Sequence changes in a minibinder against a bacterial restriction endonuclease type IV Mrr domain-containing protein

The target was a restriction endonuclease type IV Mrr domain-containing protein from Bacteria, and the binder was a minibinder of 80 residues.

Target sequence: MLTENDVIDRVCRYLKDTGWHIVSRATTTQTGYDIVATRQGVSAVELRVEAKGGTSSKQTTARFGKPFTSGQVPVHVAQALCTAIAMQAQPTQHGVVRVAMAFPDTKGHRKHVDRIEQGLRRLGVGVFWVDETGEVTVDAPWDV

Starting binder sequence: SRKERIEKKQREIAAAIRRGESRESIKRKIEELIEEVREGEEREVFEQIAEAFLKKFPAIKNNEIREELFNLLLEIGLNV

The structures and the effects described here were all computed: each effect was read from a structure prediction model's own judgement of the interface, and no experiment has confirmed any of them.

The first variant combined two swaps in the binder, F53Y on helix 3 and I76M on helix 4. F53 had rested against the target's A78, Q79 and C82, while I76 had sat among P74, V77, A78 and I116. Together the swaps were expected to hurt, so the starting design remained the best design so far. The model could not settle on a reliable placement for the variant, which leaves its new contacts unknown. Methionine is longer and more flexible than isoleucine and may have fitted less well among those target residues, but the pair cannot be separated.

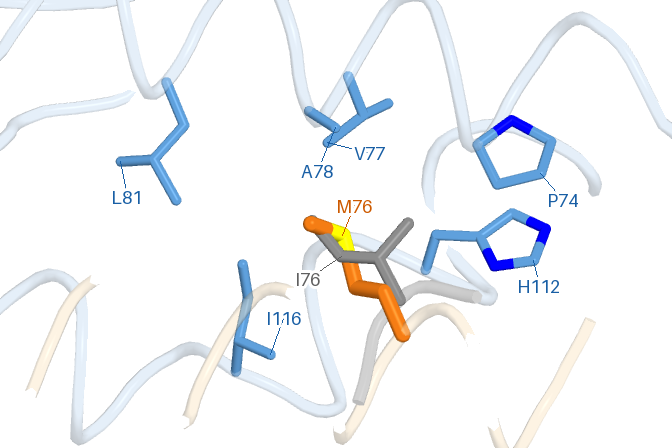
The I76M swap in the binder, with the old side chain in gray, the new one in orange and the target's P74, V77, A78, L81, H112 and I116 in blue. In every panel, a dashed line is a polar contact in that particular model; the text goes by what most predictions agree on, which may be fewer bonds.

The second variant carried F57Y on helix 3 and L73H on helix 4. In the best design so far, F57 touched the target's C82 and T83, and L73 lay against A78 and C82. This combination was expected to hurt badly, and it was set aside. No dependable arrangement of the two proteins came out of the prediction. A likely contributor is histidine's polar ring, which is a poor substitute for leucine's greasy side chain beside A78 and C82.

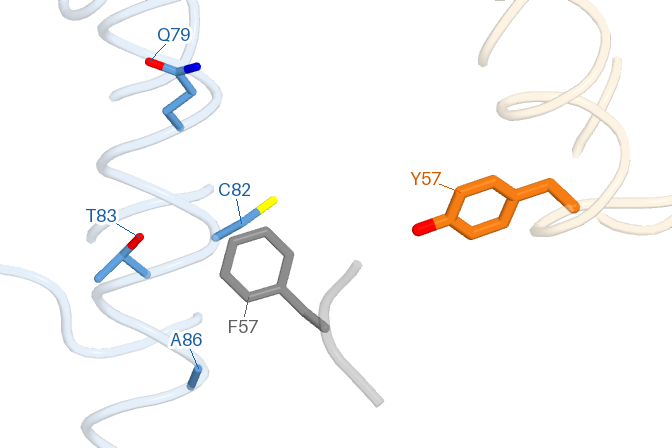
The F57Y swap laid onto the earlier design's pose, with the target's Q79, C82, T83 and A86.

Next, F53Y was paired with E75D. E75, on the binder's helix 4, had rested against the target's I116, and aspartate keeps its negative charge on a shorter side chain. The variant was expected to hurt, and the best design so far did not change. Again the modelled complex was too uncertain to show what the new residues touched. F53Y was common to this variant and the first, which raises suspicion about it without proving that it was the cause.

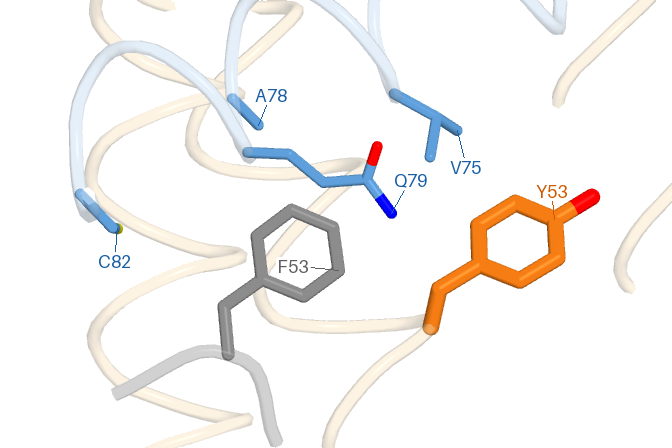
The F53Y swap laid onto the earlier design's pose, with the target's V75, A78, Q79 and C82.

L73M and E75S were then made together on helix 4. The first exchanged one nonpolar side chain for another where the binder met A78 and C82; the second put a small, uncharged residue beside I116. The pair was expected to hurt a great deal and was not kept. Its placement on the target could not be trusted. One plausible reason is the loss of the glutamate's negative charge close to the target's positively charged R115.

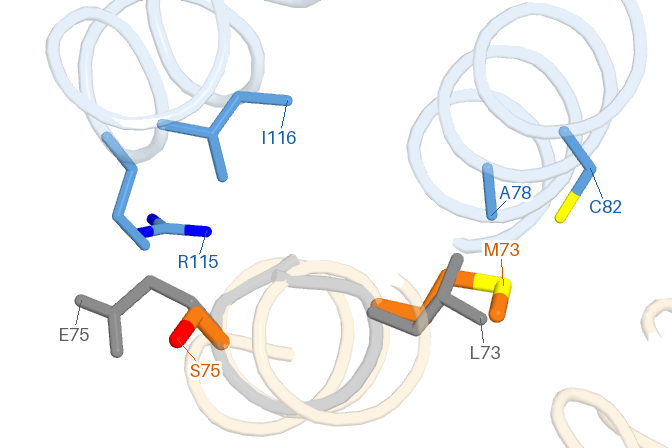
The L73M and E75S swaps, with the target's A78, C82, R115 and I116.

The same two positions were changed again, this time to L73V and E75N. Valine is nonpolar but smaller than leucine, and asparagine is polar but uncharged. The variant was expected to hurt, though less severely than the previous one, and the starting design still stood as the best design so far. With no trustworthy model of the bound state, the contacts could not explain the difference. Valine probably filled less of the space against A78 and C82.

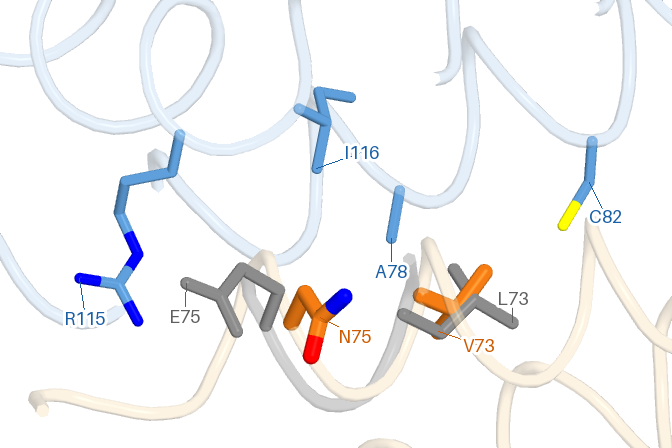
The L73V and E75N swaps, with the target's A78, C82, R115 and I116.

L54I on helix 3 and L69D on helix 4 came next. L54 had made only slight contact with the target's C82, whereas L69 had been in firm contact with L81 and I85. The variant was expected to hurt badly and was dropped. The model found no arrangement it could support. The likelier culprit is L69D, since it would have placed a negative charge against two nonpolar target residues.

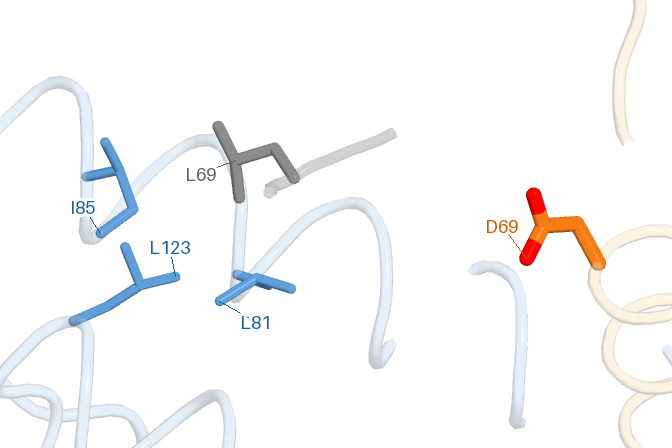
The L69D swap laid onto the earlier design's pose, with the target's L81, I85 and L123.

Two charges were introduced in the following variant: L54E near C82, and L73R where leucine had touched A78 and C82. The expected effect was strongly harmful, and the best design so far was unchanged. How the altered binder might sit was left unresolved. Putting charged groups where the binder had offered leucines probably cost it nonpolar contact, although the share owed to each swap is unknown.

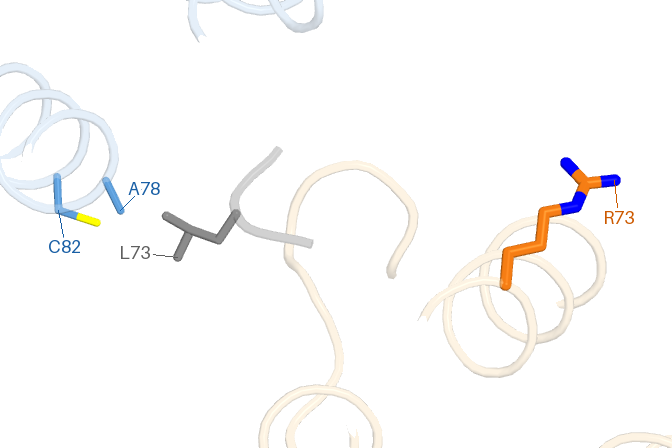
The L73R swap laid onto the earlier design's pose, with the target's A78 and C82.

F57I and L69P were then tried together. Isoleucine replaced the aromatic ring that had touched C82 and T83, and proline replaced the leucine against L81 and I85. This too was expected to hurt badly, and neither swap was carried forward. The predicted complex was not reliable enough to read contacts from it. Proline tends to disrupt helices, and position 69 lies within one, so L69P may have disturbed more than its own contacts.

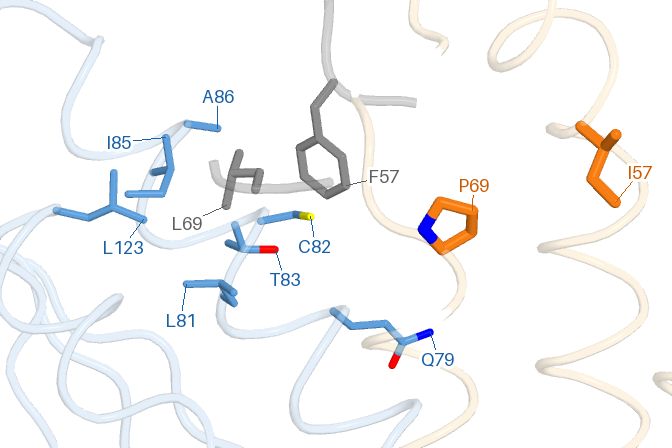
The F57I and L69P swaps laid onto the earlier design's pose, with the target's Q79, L81, C82, T83, I85, A86 and L123.

The next variant joined E75D to N79H in the loop after helix 4. N79 had made a backbone hydrogen bond to the target's K111, and its side chain had hydrogen-bonded to R115 and rested against it. The pair was expected to make almost no difference, so the best design so far was retained. Here the contacts could be read. D75 only grazed R115 and I116, while H79 hydrogen-bonded to R115 through both its backbone and its side chain. Both swaps preserved much of the local character, a negative charge at 75 and a hydrogen-bonding side chain at 79, which may be why so little changed.

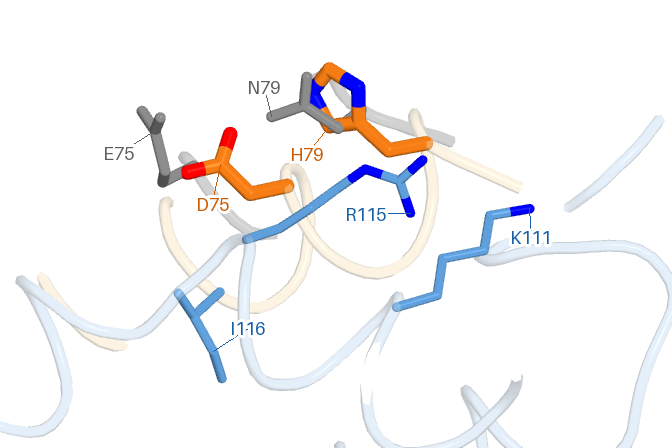
The E75D and N79H swaps, with the target's K111, R115 and I116.

F53Y returned, now alongside E75W. Tyrosine again replaced the phenylalanine near A78, Q79 and C82, and a large, uncharged tryptophan took the glutamate's place beside I116. The variant was expected to hurt badly and was rejected. No convincing bound structure was obtained. Tryptophan removed the negative charge near R115 and added considerable bulk, either of which could have contributed.

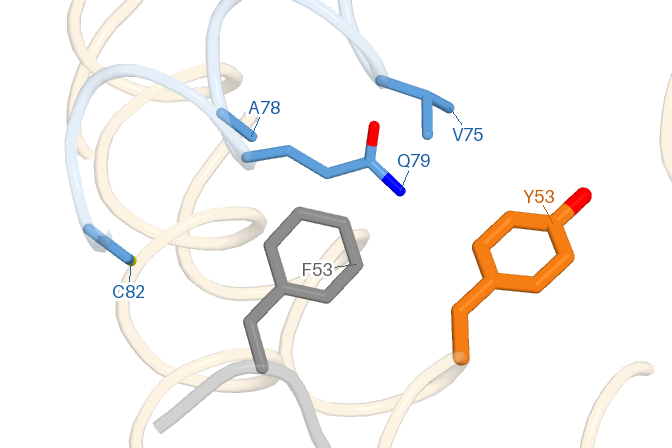
The F53Y swap laid onto the earlier design's pose, with the target's V75, A78, Q79 and C82.

L69I and E75M kept a nonpolar residue at 69 and placed one at 75. L69 had touched L81 and I85, and E75 had touched I116. A large loss was expected, and the best design so far stayed in place. The model's view of the complex was again too vague to use. Methionine could still offer nonpolar contact to I116 but could not supply a charge for R115, a plausible part of the problem.

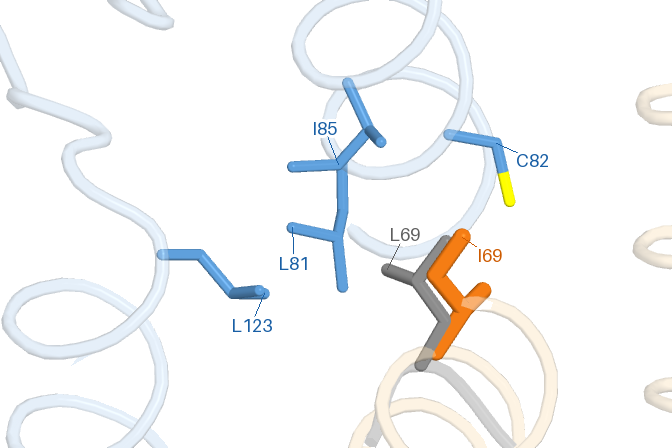
The L69I swap, with the target's L81, C82, I85 and L123.

The next pair was E39D, in a loop with no steady contact to the target, and F53Q, which replaced the phenylalanine against A78, Q79 and C82. This variant was expected to help, and both swaps were carried forward in a new best design so far. Q53 kept only C82, while L69 gained contact with C82 and N79 gained contact with H112. D39 still touched nothing steadily. These modest changes do not clearly explain the improvement, nor do they show which swap deserves the credit.

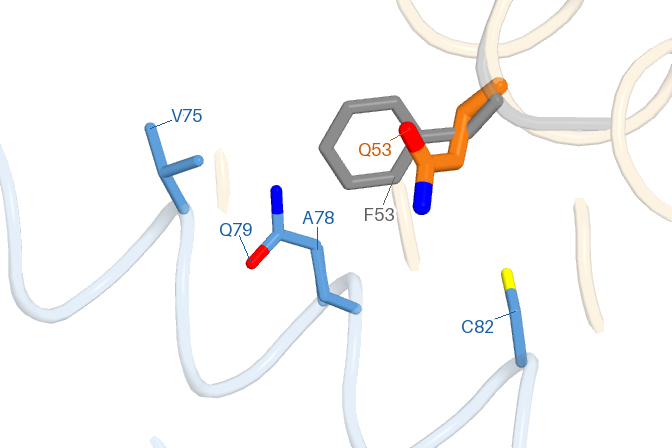
The F53Q swap, with the target's V75, A78, Q79 and C82.

F57A and L69W were made on this updated design, in which F57 touched C82, T83 and A86, and L69 touched L81, C82 and I85. The variant was expected to hurt and was not kept. W69 held all three of its target contacts, but A57 lost every steady one. Elsewhere, V45 gained G71 and V75 and Q48 gained V75, while contacts from Q53 to C82, I60 to A86 and N79 to H112 disappeared. Alanine was probably too small to replace what phenylalanine had covered in this pose.

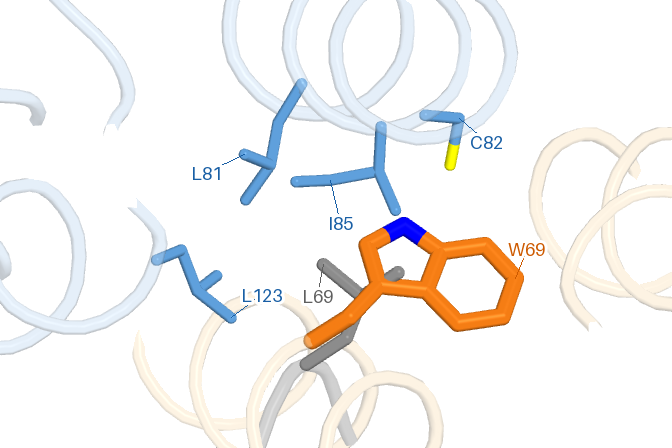
The L69W swap, with the target's L81, C82, I85 and L123.

On helix 4, E68K and L72V were then combined. E68 had formed a salt bridge with the target's R122 and rested against L123; L72 had touched L81, I116 and G119. The variant was expected to hurt badly, leaving the best design so far as it was. Its binding arrangement could not be pinned down. E68K offers a simple explanation, because lysine would face R122 with a like charge instead of an opposite one, but L72V may also have contributed.

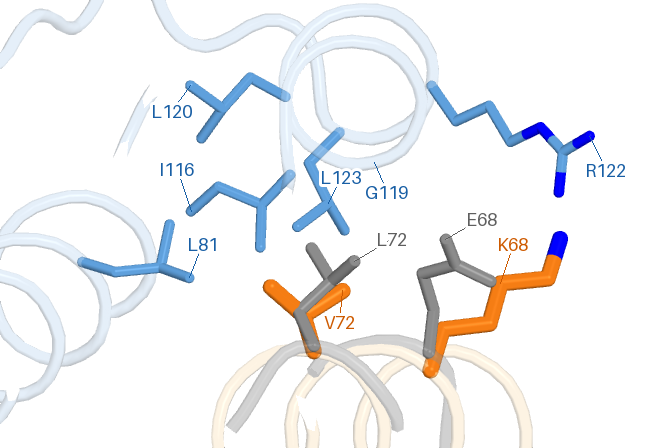
The E68K and L72V swaps, with the target's L81, I116, G119, L120, R122 and L123.

Q53N and E75I followed. Q53 touched C82, and E75 now formed a salt bridge with R115. Asparagine is a shorter relative of glutamine, while isoleucine is nonpolar and uncharged. The pair was expected to hurt badly and was abandoned. The prediction gave no clear picture of the new interface. Losing the charge pairing with R115 is a reasonable explanation, though Q53N cannot be cleared.

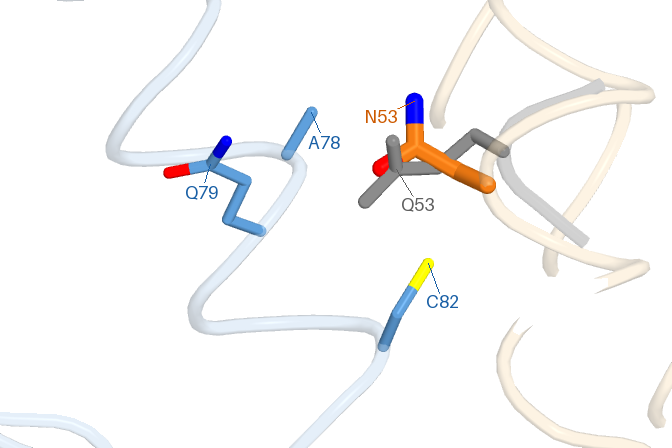
The Q53N swap, with the target's A78, Q79 and C82.

N79E and V80L altered the binder's final loop. N79 had made a backbone hydrogen bond to K111, side-chain hydrogen bonds to K111's backbone and to R115, and close contact with K111, H112 and R115; V80 had touched P74. The variant was expected to hurt, and the best design so far was kept. E79 formed a salt bridge with K111 and still touched H112, L80 lost its steady contact, and E75 gained a backbone hydrogen bond to R115. The new charge pair apparently did not make up for the contacts given up.

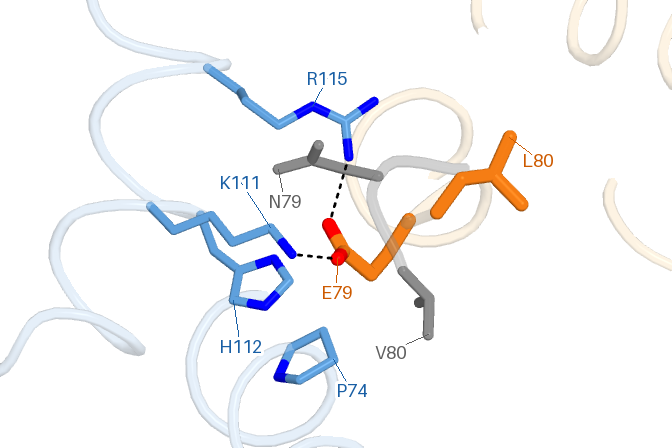
The N79E and V80L swaps, with the target's P74, K111, H112 and R115.

The last variant brought phenylalanine back with Q53F and added L72Q. Q53 had touched C82, and L72 had touched L81, I116 and G119. It was expected to help greatly, and it became the best design so far. The binder shifted on the target. F53 now only brushed C82, and Q72 kept I116 and G119 but not L81. V45 and Q48 gained V75, and I49 gained A78, while F57 lost C82 and T83 and N79 lost H112. The new helix 3 contacts may account for part of the gain, but the two swaps cannot be credited separately.

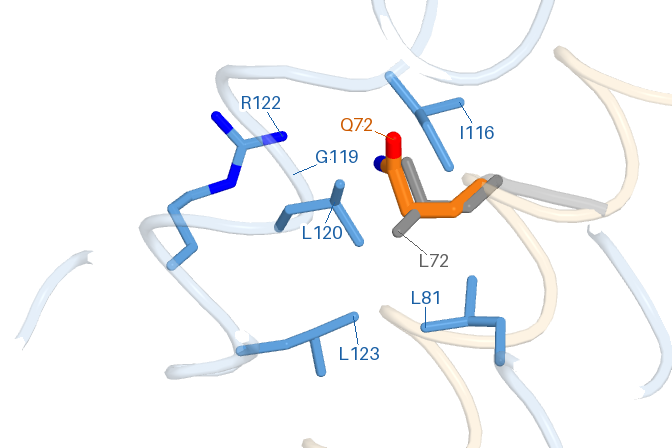
The L72Q swap, with the target's L81, I116, G119, L120, R122 and L123.

This last variant was the overall best, and it was expected to bind far better than the start. With phenylalanine restored at 53, it differed from the starting design only by E39D and L72Q.

Final binder sequence: SRKERIEKKQREIAAAIRRGESRESIKRKIEELIEEVRDGEEREVFEQIAEAFLKKFPAIKNNEIREELFNQLLEIGLNV

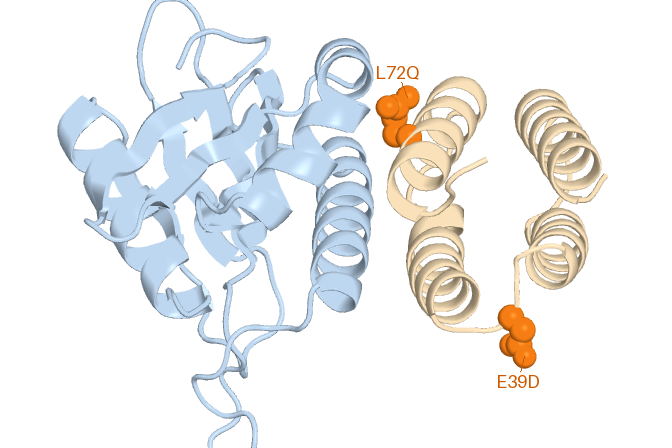
The whole final complex, with the target in pale blue, the binder in pale orange and the side chains that differ from the start as orange spheres.

Taken together, the predictions favor a binder that lays two helices against this target. On helix 4, they favor leucine at 69, against L81, C82 and I85, and at 73, against A78 and C82. Every replacement tried at either position lost, including nonpolar ones, though always with a second swap. Isoleucine at 76 suited P74, A78 and I116. Glutamate at 68 paired with R122, and a positive charge there is best avoided. Position 75 favored a negative charge near R115: every uncharged replacement lost, while aspartate was neutral in one pair and part of a losing pair in another. Position 72 could be polar, as glutamine served well beside I116 and G119.

On helix 3, the final design used V45 against G71 and V75, Q48 against V75, I49 against A78, A52 against Q79, and K56 against C82, T83 and A86. The loop residue I60 added contact with I85 and A86. Position 53 is less clear: phenylalanine and glutamine both appeared in successful designs, whereas tyrosine lost each time and asparagine lost once, all in pairs. Replacing F57 never helped, yet its contacts were not essential in the final pose. The predictions advise most strongly against charge or proline at 69, charge at 73, and loss of the acids at 68 and 75.